Shaping a minibinder for an AraC family regulator

How does one small protein satisfy a surface that is both greasy and charged? The target, an AraC family transcriptional regulator from Paenibacillaceae (possibly a single domain of it), presents aromatic and aliphatic side chains among acids, bases and exposed backbone. A binder must cover the nonpolar parts without stranding the polar ones. Nothing here comes from a binding measurement: every structure and effect is predicted.

Target sequence: MSVEIVERPTLLAAVIQVPRDGAKVREAWKQVEVLLADHPAVADRENGLVFIPEWQWKTGVETLWVGVEIRDAEGLPQGLQTVSLPARTYARIRVRGDKQRMWETYEELSAWFRSGPYERDTEEGSLGFESNPLHPVNPFDIPADEINDFHFDIYAPIKQP

Starting binder, 86 residues: MSRIVRIIRKFLSKLSNSEAERLYDNANNYEELRSLVSKYMSRFSPSELDEDGDGDISLEEFVRALKKYLRNWRAPAWFEPFEPEN

Modelled complex:
């Protein structure tokens, strides 16, 4: 339930760019799964990532990138692009529970930034991301109107001093 | 993009970051949200927010749509985005 400050190394991901649309995000995930099913470059098969353009927070996110962490970009199938994030510090919070708990968790993250000494990096080009465990239940497989149990991590970039 | 969504995005774009943050933080409190919208919206003419509009969207309708919109952006990406009719 609490925000954790986490330093992460460079993150490289193979992704598909989509508009902010749950159906298209789900379709993109299926495409990522197909294209990278046995690909040796995949570094983490336990989590699906969605990258969020932090600079679009005010009027609404228009574009997302859906994918998986990879070790390197060598030999990637056509249809995938890469996202590369530098080593940096994030505010991480885990969402675990029903829809109400999920919304409360976003409010807790917002309040944490507002009340504390850290500033969320919403400048142009700044990406946050969601890390979604694919087991035991893959959220990308559940129809949107049937989702009532949330389990994922939010990584919000912290502005460098 | 639906007409109501265009109006919502235009409205949010005209607010300061602090004002927008207050709306997002009150997305689960209809009465407070309505109060804030009423206050902030008084600074703009209807044509500034809805260039093609005939003024047929009530305050109550707008606030209900805005509430859903704001909550939708505080949700995981695979969750169905809000796309209100008209």
């Amino acid at each position: 339930m609490s925000v954790e400050i986490v330093e992460r190394p460079t993150l490289l991901a193979a992704v598909i760019q989509v508009p902010r649309d749950g159906a298209k995000v789900r379709e993109a995930w299926k495409q990522v799964e197909v294209l990278l099913a046995d690909h040796p470059a995949v570094a983490d098969r336990e989590n699906g990532l969605v990258f969020i353009p932090e600079w679009q927070w005010k009027t609404g996110v228009e574009t997302l990138w859906v994918g998986v962490e990879i070790r390197d970009a060598e030999g990637l199938p056509q249809g995938l692009q890469t996202v590369s994030l530098p080593a940096r510090t994030y505010a991480r919070i885990r969402v675990r529970g029903d829809k109400q708990r999920m919304w409360e968790t976003y409010e807790e993250l917002s309040a944490w930034f507002r009340s504390g000494p850290y500033e969320r990096d919403t400048e142009e080009g700044s990406l946050g991301f969601e890390s979604n465990p694919l087991h035991p239940v893959n959220p990308f497989d559940i129809p949107a109107d049937e989702i009532n149990d949330f389990h994922f991590d939010i990584y919000a970039p912290i502005k460098q001093p | 993009m639906s007409r109501i969504v265009r109006i919502i995005r235009k409205f949010l774009s005209k607010l300061s970051n602090s004002e927008a943050e207050r709306l997002y933080d009150n997305a689960n409190n209809y009465e407070e949200l309505r109060s804030l919208v009423s206050k902030y919206m008084s600074r703009f003419s209807p044509s500034e927010l809805d260039e093609d509009g005939d003024g047929d969207i009530s305050l109550e309708e707008f606030v209900r749509a805005l509430k859903k919109y704001l909550r939708n952006w505080r949700a995981p990406a695979w969750f169905e985005p809000f796309e209100p009719e008209n």

Each step mutates the binder and is compared with the parent sequence, the best design so far.

Step 1. Problem: What does F79H do in the binder's C-terminal loop? Solution: Computed binding goes down. Phenylalanine lies against target K99 and F150; histidine leaves K99 and meets M102, F150 and F152. These nonpolar neighbors probably suit a polar ring less well. The parent sequence stays.

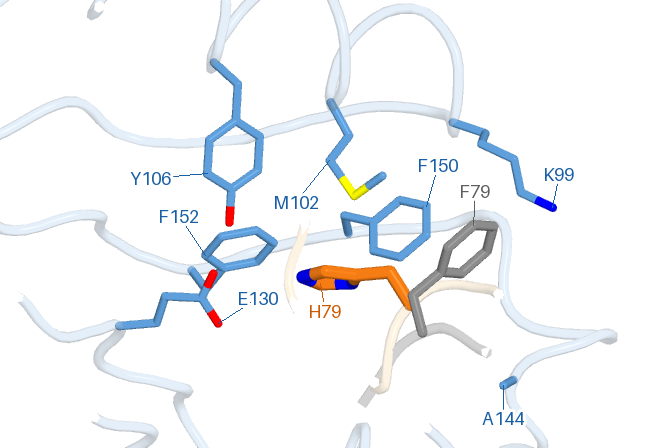
F79H near target K99, M102, F150 and F152, with the old side chain gray, the new one orange and target residues blue. Here and below, any dashes link polar atoms that lie close in one sampled model; the discussion ignores those that don't recur across predictions.

Step 2. Problem: How does N72Y+W78Y fare, in helix 4 and the following loop? Solution: It ranks better and becomes the parent sequence. Y72 keeps its backbone hydrogen bond to target R20, adding side-chain bonding and packing there. Y78, smaller than tryptophan, loses touch with target F152 but still nestles among P139, F140, I147 and F150 and hydrogen-bonds to R26 and N132. Either mutation could be responsible.

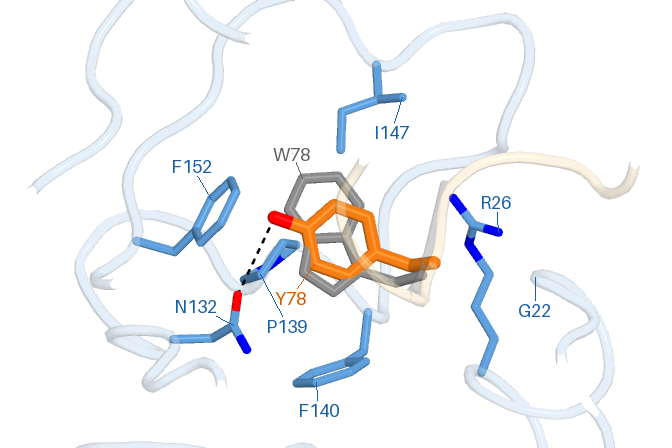
W78Y among target R26, N132, P139, F140 and I147.

Step 3. Problem: What follows from L15E+A77H, in separate loops? Solution: The pair is expected to reduce affinity sharply. E15 preserves the backbone bond to target K58. H77 still meets target V25 and V50, but alanine's backbone bonds to R20 and E130 give way to a side-chain bond with E130. The ring may crowd this spot, though E15 could share the blame.

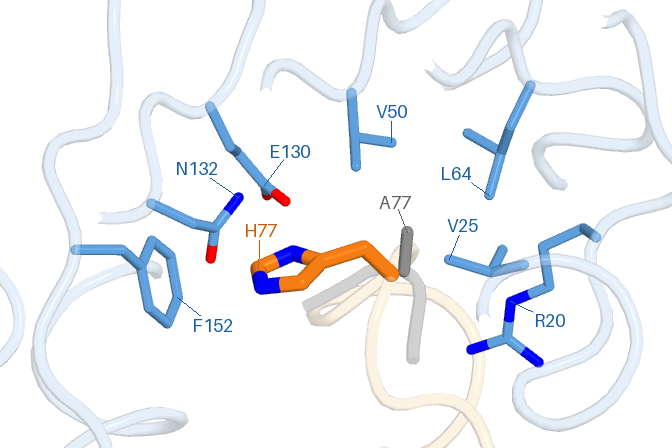
A77H beside target R20, V25, V50 and E130.

Step 4. Problem: What happens with R74W+E80Y in the C-terminal loop? Solution: Computed binding goes far down. Tryptophan spreads across target E54, W57, Y106 and R120 but loses arginine's hydrogen bond to S110. Y80 gives up the salt bridge to target R26 and only grazes the surface. Added aromatic area apparently fails to repay the lost polar pairings.

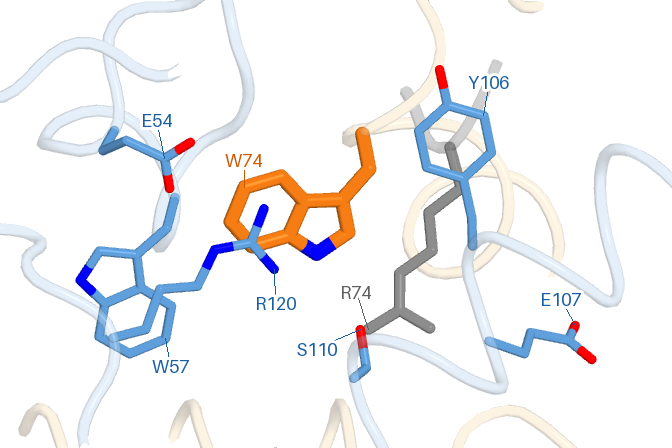
R74W with target E54, W57, Y106, S110 and R120.

Step 5. Problem: Where does Y24V+A75L, in helix 2 and the C-terminal loop, rank? Solution: Far worse. Y24 rests against target W57 and K58 and hydrogen-bonds to their backbone; valine, short and lacking a hydroxyl, makes no lasting contact. L75 meets target W103 and Y106 instead of M102. Losing the tyrosine is a plausible cause, but is not isolated.

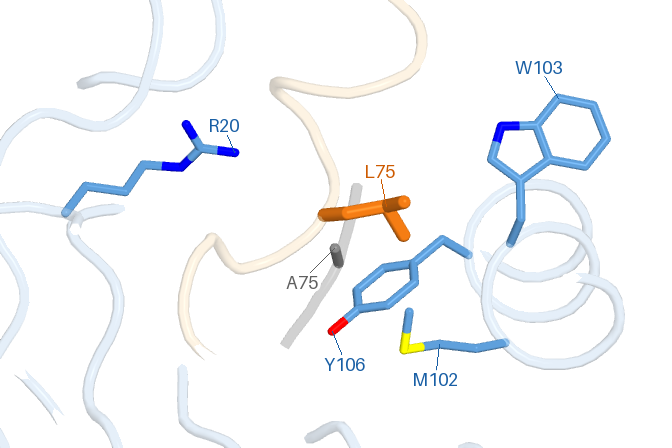
A75L near target R20, M102, W103 and Y106.

Step 6. Problem: And A20N+F79R, in the same helix and loop? Solution: The design ranks much worse. In the parent sequence, A20 sits against target W57 and K58, and F79 against K99, W103 and F150. Both nonpolar side chains become polar, but the mutant cannot be placed reliably on the target, so its contacts offer no explanation.

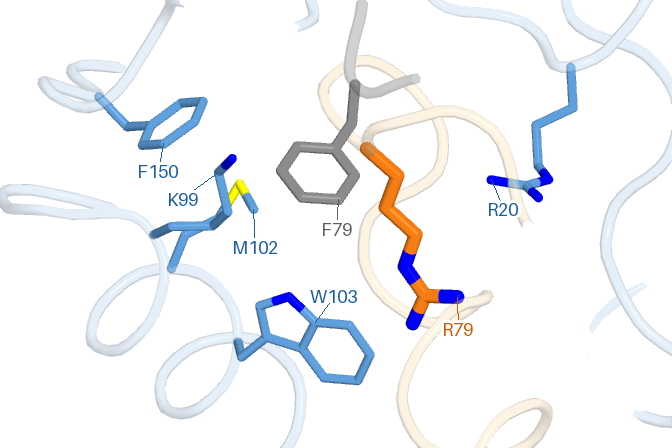
F79R with target K99, M102, W103 and F150.

Step 7. Problem: How do the loop mutations N28Q+R74I compare? Solution: They are expected to reduce affinity. Q28 retains the hydrogen bond to target E107. I74 leans on target W103 and Y106 but cannot bond to S110 as arginine does, and binder P76 and A77 lose contacts. The branched replacement may unsettle the loop.

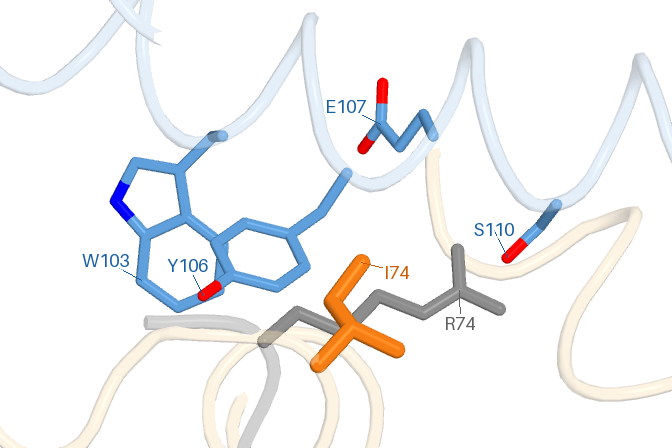
I74 replacing R74 near target W103, Y106 and S110.

Step 8. Problem: What does L66A+W73Q do within helix 4? Solution: Computed binding goes up, and both mutations are carried forward. Position 66 has no persistent target contact either way. W73 covers target R20, G60 and V61; glutamine stays against G60 and hydrogen-bonds to the V61 backbone. An amide plausibly suits that exposed backbone, although L66A might contribute indirectly.

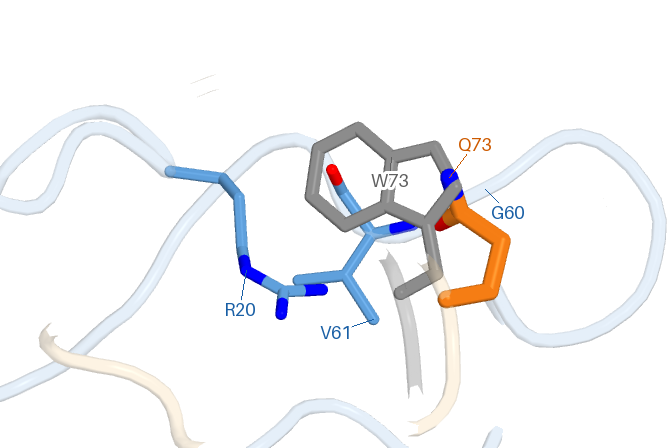
W73Q beside target R20, G60 and V61.

Step 9. Problem: What is the effect of A77M alone? Solution: It ranks worse. Alanine touches target V50 and bonds through its backbone to E130. Methionine loses both, reaching target R20, I52 and L64 instead. Like histidine, it seems too large to let the loop sit as before.

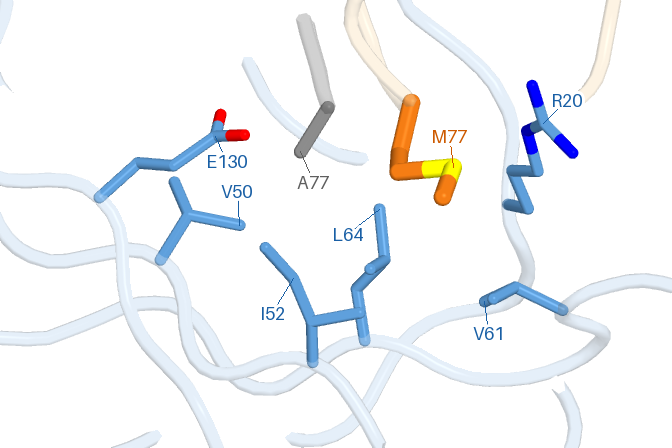
A77M among target R20, V50, I52, L64 and E130.

Step 10. Problem: How does the charge reversal R22E in helix 2 fare? Solution: It is expected to enhance affinity and joins the parent sequence. Neither side chain holds a contact with the target. Binder Y69 regains its contact with target T59, but that hardly explains the gain; altered overall charge is one possibility.

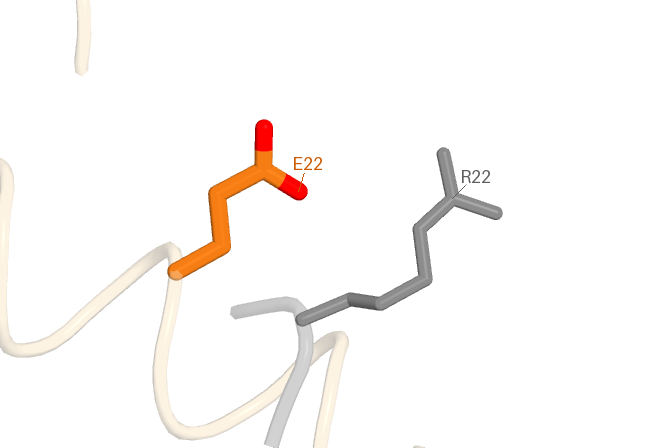
R22E, with no target residue close enough to be drawn.

Step 11. Problem: What comes of L15Y+R74M, both in loops? Solution: Computed binding goes down steeply. Y15 keeps the backbone bond to target K58. M74 lies along target W103, Y106 and E107, but the backbone bond to W103 disappears. Every nonpolar replacement for R74 so far accompanies a decline, suggesting a preference for arginine, though each has a companion mutation.

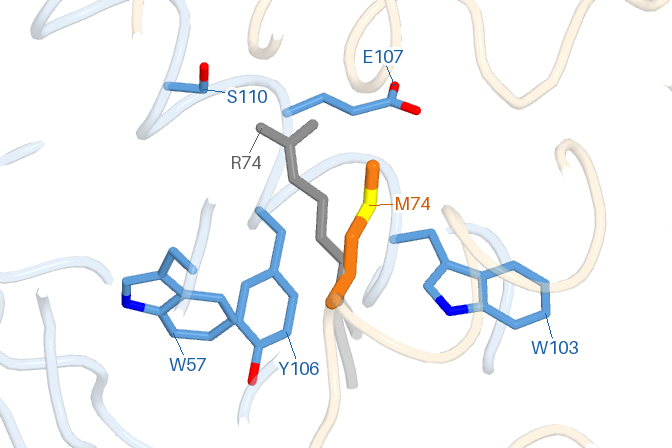
R74M near target W103, Y106, E107 and S110.

Step 12. Problem: What does N17D do in helix 2? Solution: Computed binding is essentially unchanged, so the parent sequence stays. Aspartate still touches target W57, and the hydrogen bond to K58 becomes a salt bridge. The cost of stripping water from a charge may cancel the attraction.

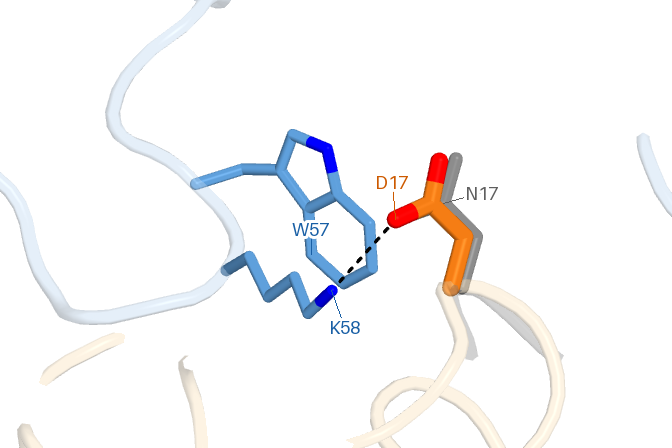
N17D beside target W57 and K58.

Step 13. Problem: How does Q73A+A77G, shortening side chains in helix 4 and the next loop, rank? Solution: Much worse. A73 loses the hydrogen bond to target V61 and scarcely reaches G60. G77 keeps its backbone bond to target E130 but has no methyl group to meet V25 and V50. Either loss could matter.

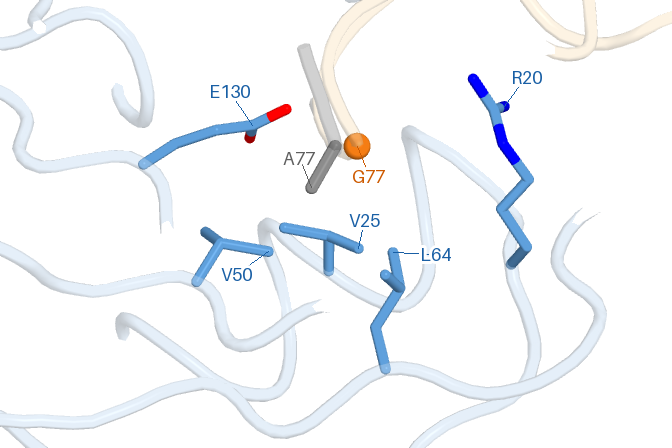
A77G near target V25, V50 and E130.

Step 14. Problem: What about Q73A by itself? Solution: It is expected to reduce affinity greatly. The bond to target V61 again vanishes, and binder L12, N17 and A20 lose contacts with target K58 or W57. This mutation suffices for a large drop, probably because alanine supplies neither glutamine's hydrogen bond nor tryptophan's coverage.

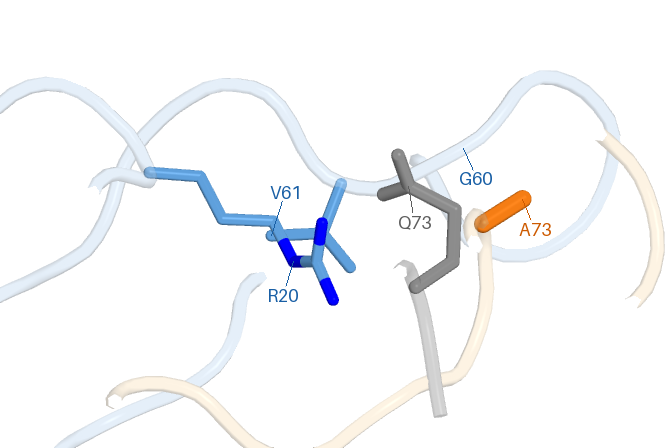
Q73A beside target R20, G60 and V61.

Step 15. Problem: Where does N17D+F79M land? Solution: About level with the parent sequence, which is retained. D17 again pairs with target K58. M79 keeps target F150 and trades K99 for I147. Since N17D alone is neutral, methionine appears tolerated; set beside histidine and arginine, it suggests that nonpolar character matters more here than a ring.

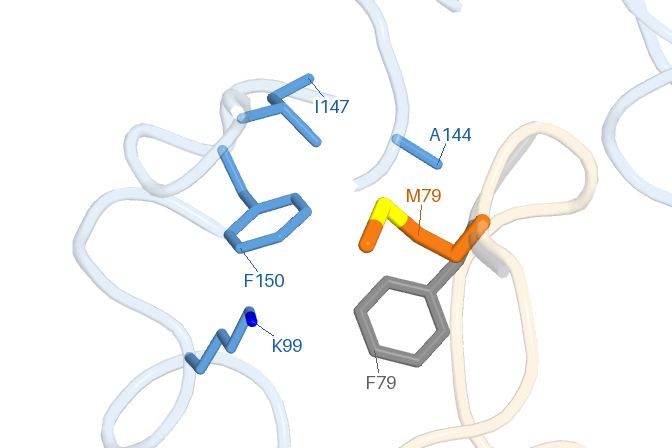
F79M with target K99, I147 and F150.

Step 16. Problem: What results from E21K+A77G, in helix 2 and the C-terminal loop? Solution: Computed binding goes down. Position 21 only brushes target W57 before and after, with lysine also approaching the like-charged R114. G77 again abandons target V25 and V50, the clearer structural loss, though the lysine may contribute.

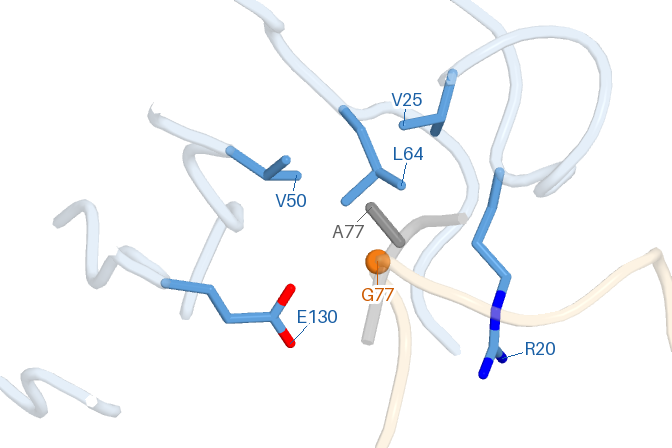
A77G with target V25, V50, L64 and E130.

Step 17. Problem: How does E21H+E80L, replacing acids in the same helix and loop, compare? Solution: The ranking hardly moves, and the parent sequence stands. H21 settles against target W57. L80 sheds the salt bridge to target R26 and the bond to A23, but also escapes repulsion from D21. These effects may offset one another.

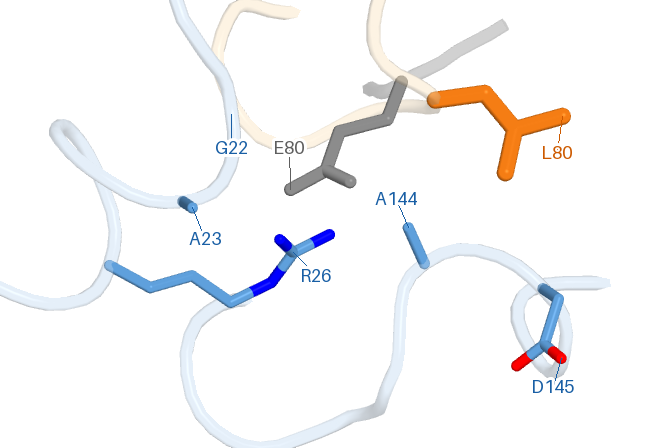
E80L near target G22, A23, R26 and A144.

Step 18. Problem: What does K10R+A77G do, in helix 1 and the C-terminal loop? Solution: It ranks worse. Position 10 makes no stable target contact with either base, while G77 once more leaves target V25 and V50 uncovered. Glycine accompanies a decline with every partner, which implicates the missing methyl group or added flexibility.

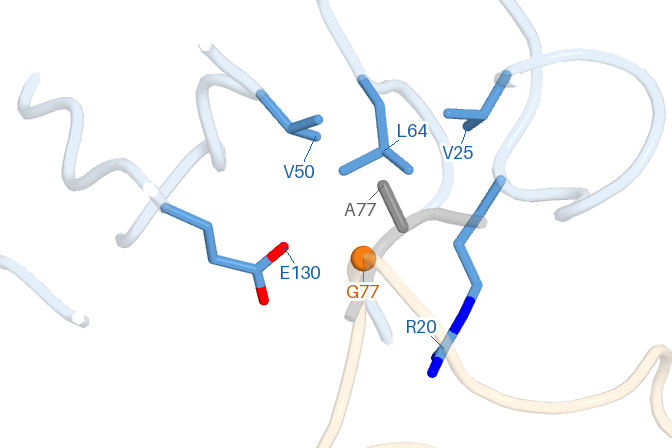
A77G among target R20, V25, V50 and E130.

The best design is that of step 10, carrying R22E+L66A+N72Y+W73Q+W78Y. It ranks far better than the start, and its interface is predicted with confidence.

Final sequence: MSRIVRIIRKFLSKLSNSEAEELYDNANNYEELRSLVSKYMSRFSPSELDEDGDGDISLEEFVRAAKKYLRYQRAPAYFEPFEPEN

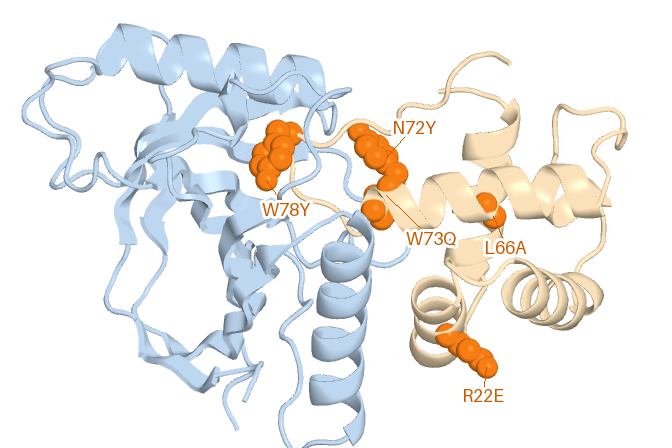
The final complex, target pale blue and binder pale orange, with side chains that differ from the start as orange spheres.

What does this target want? The predictions favor a binder loop that fits its nonpolar patch closely: alanine at 77 against target V25 and V50, an aromatic residue at 78 among P139, F140, I147 and F150, and phenylalanine or methionine at 79 beside F150. Binder P76, never mutated, covers target M102, F150 and F152.

Around that patch they favor hydrogen bonding: glutamine at 73 to the target V61 backbone and, on evidence from paired mutations only, tyrosine at 24 against W57 and K58, tyrosine at 72 by R20, and arginine at 74 by W103 and Y106. Binder R9 and D25 form untested salt bridges with target E62 and R114. Glutamate is favored at 22 despite making no contact, while 17, 21 and 80 appear more forgiving.

The predictions argue against alanine at 73, anything larger or smaller than alanine at 77, polar side chains at 79 and, more tentatively, nonpolar ones at 74.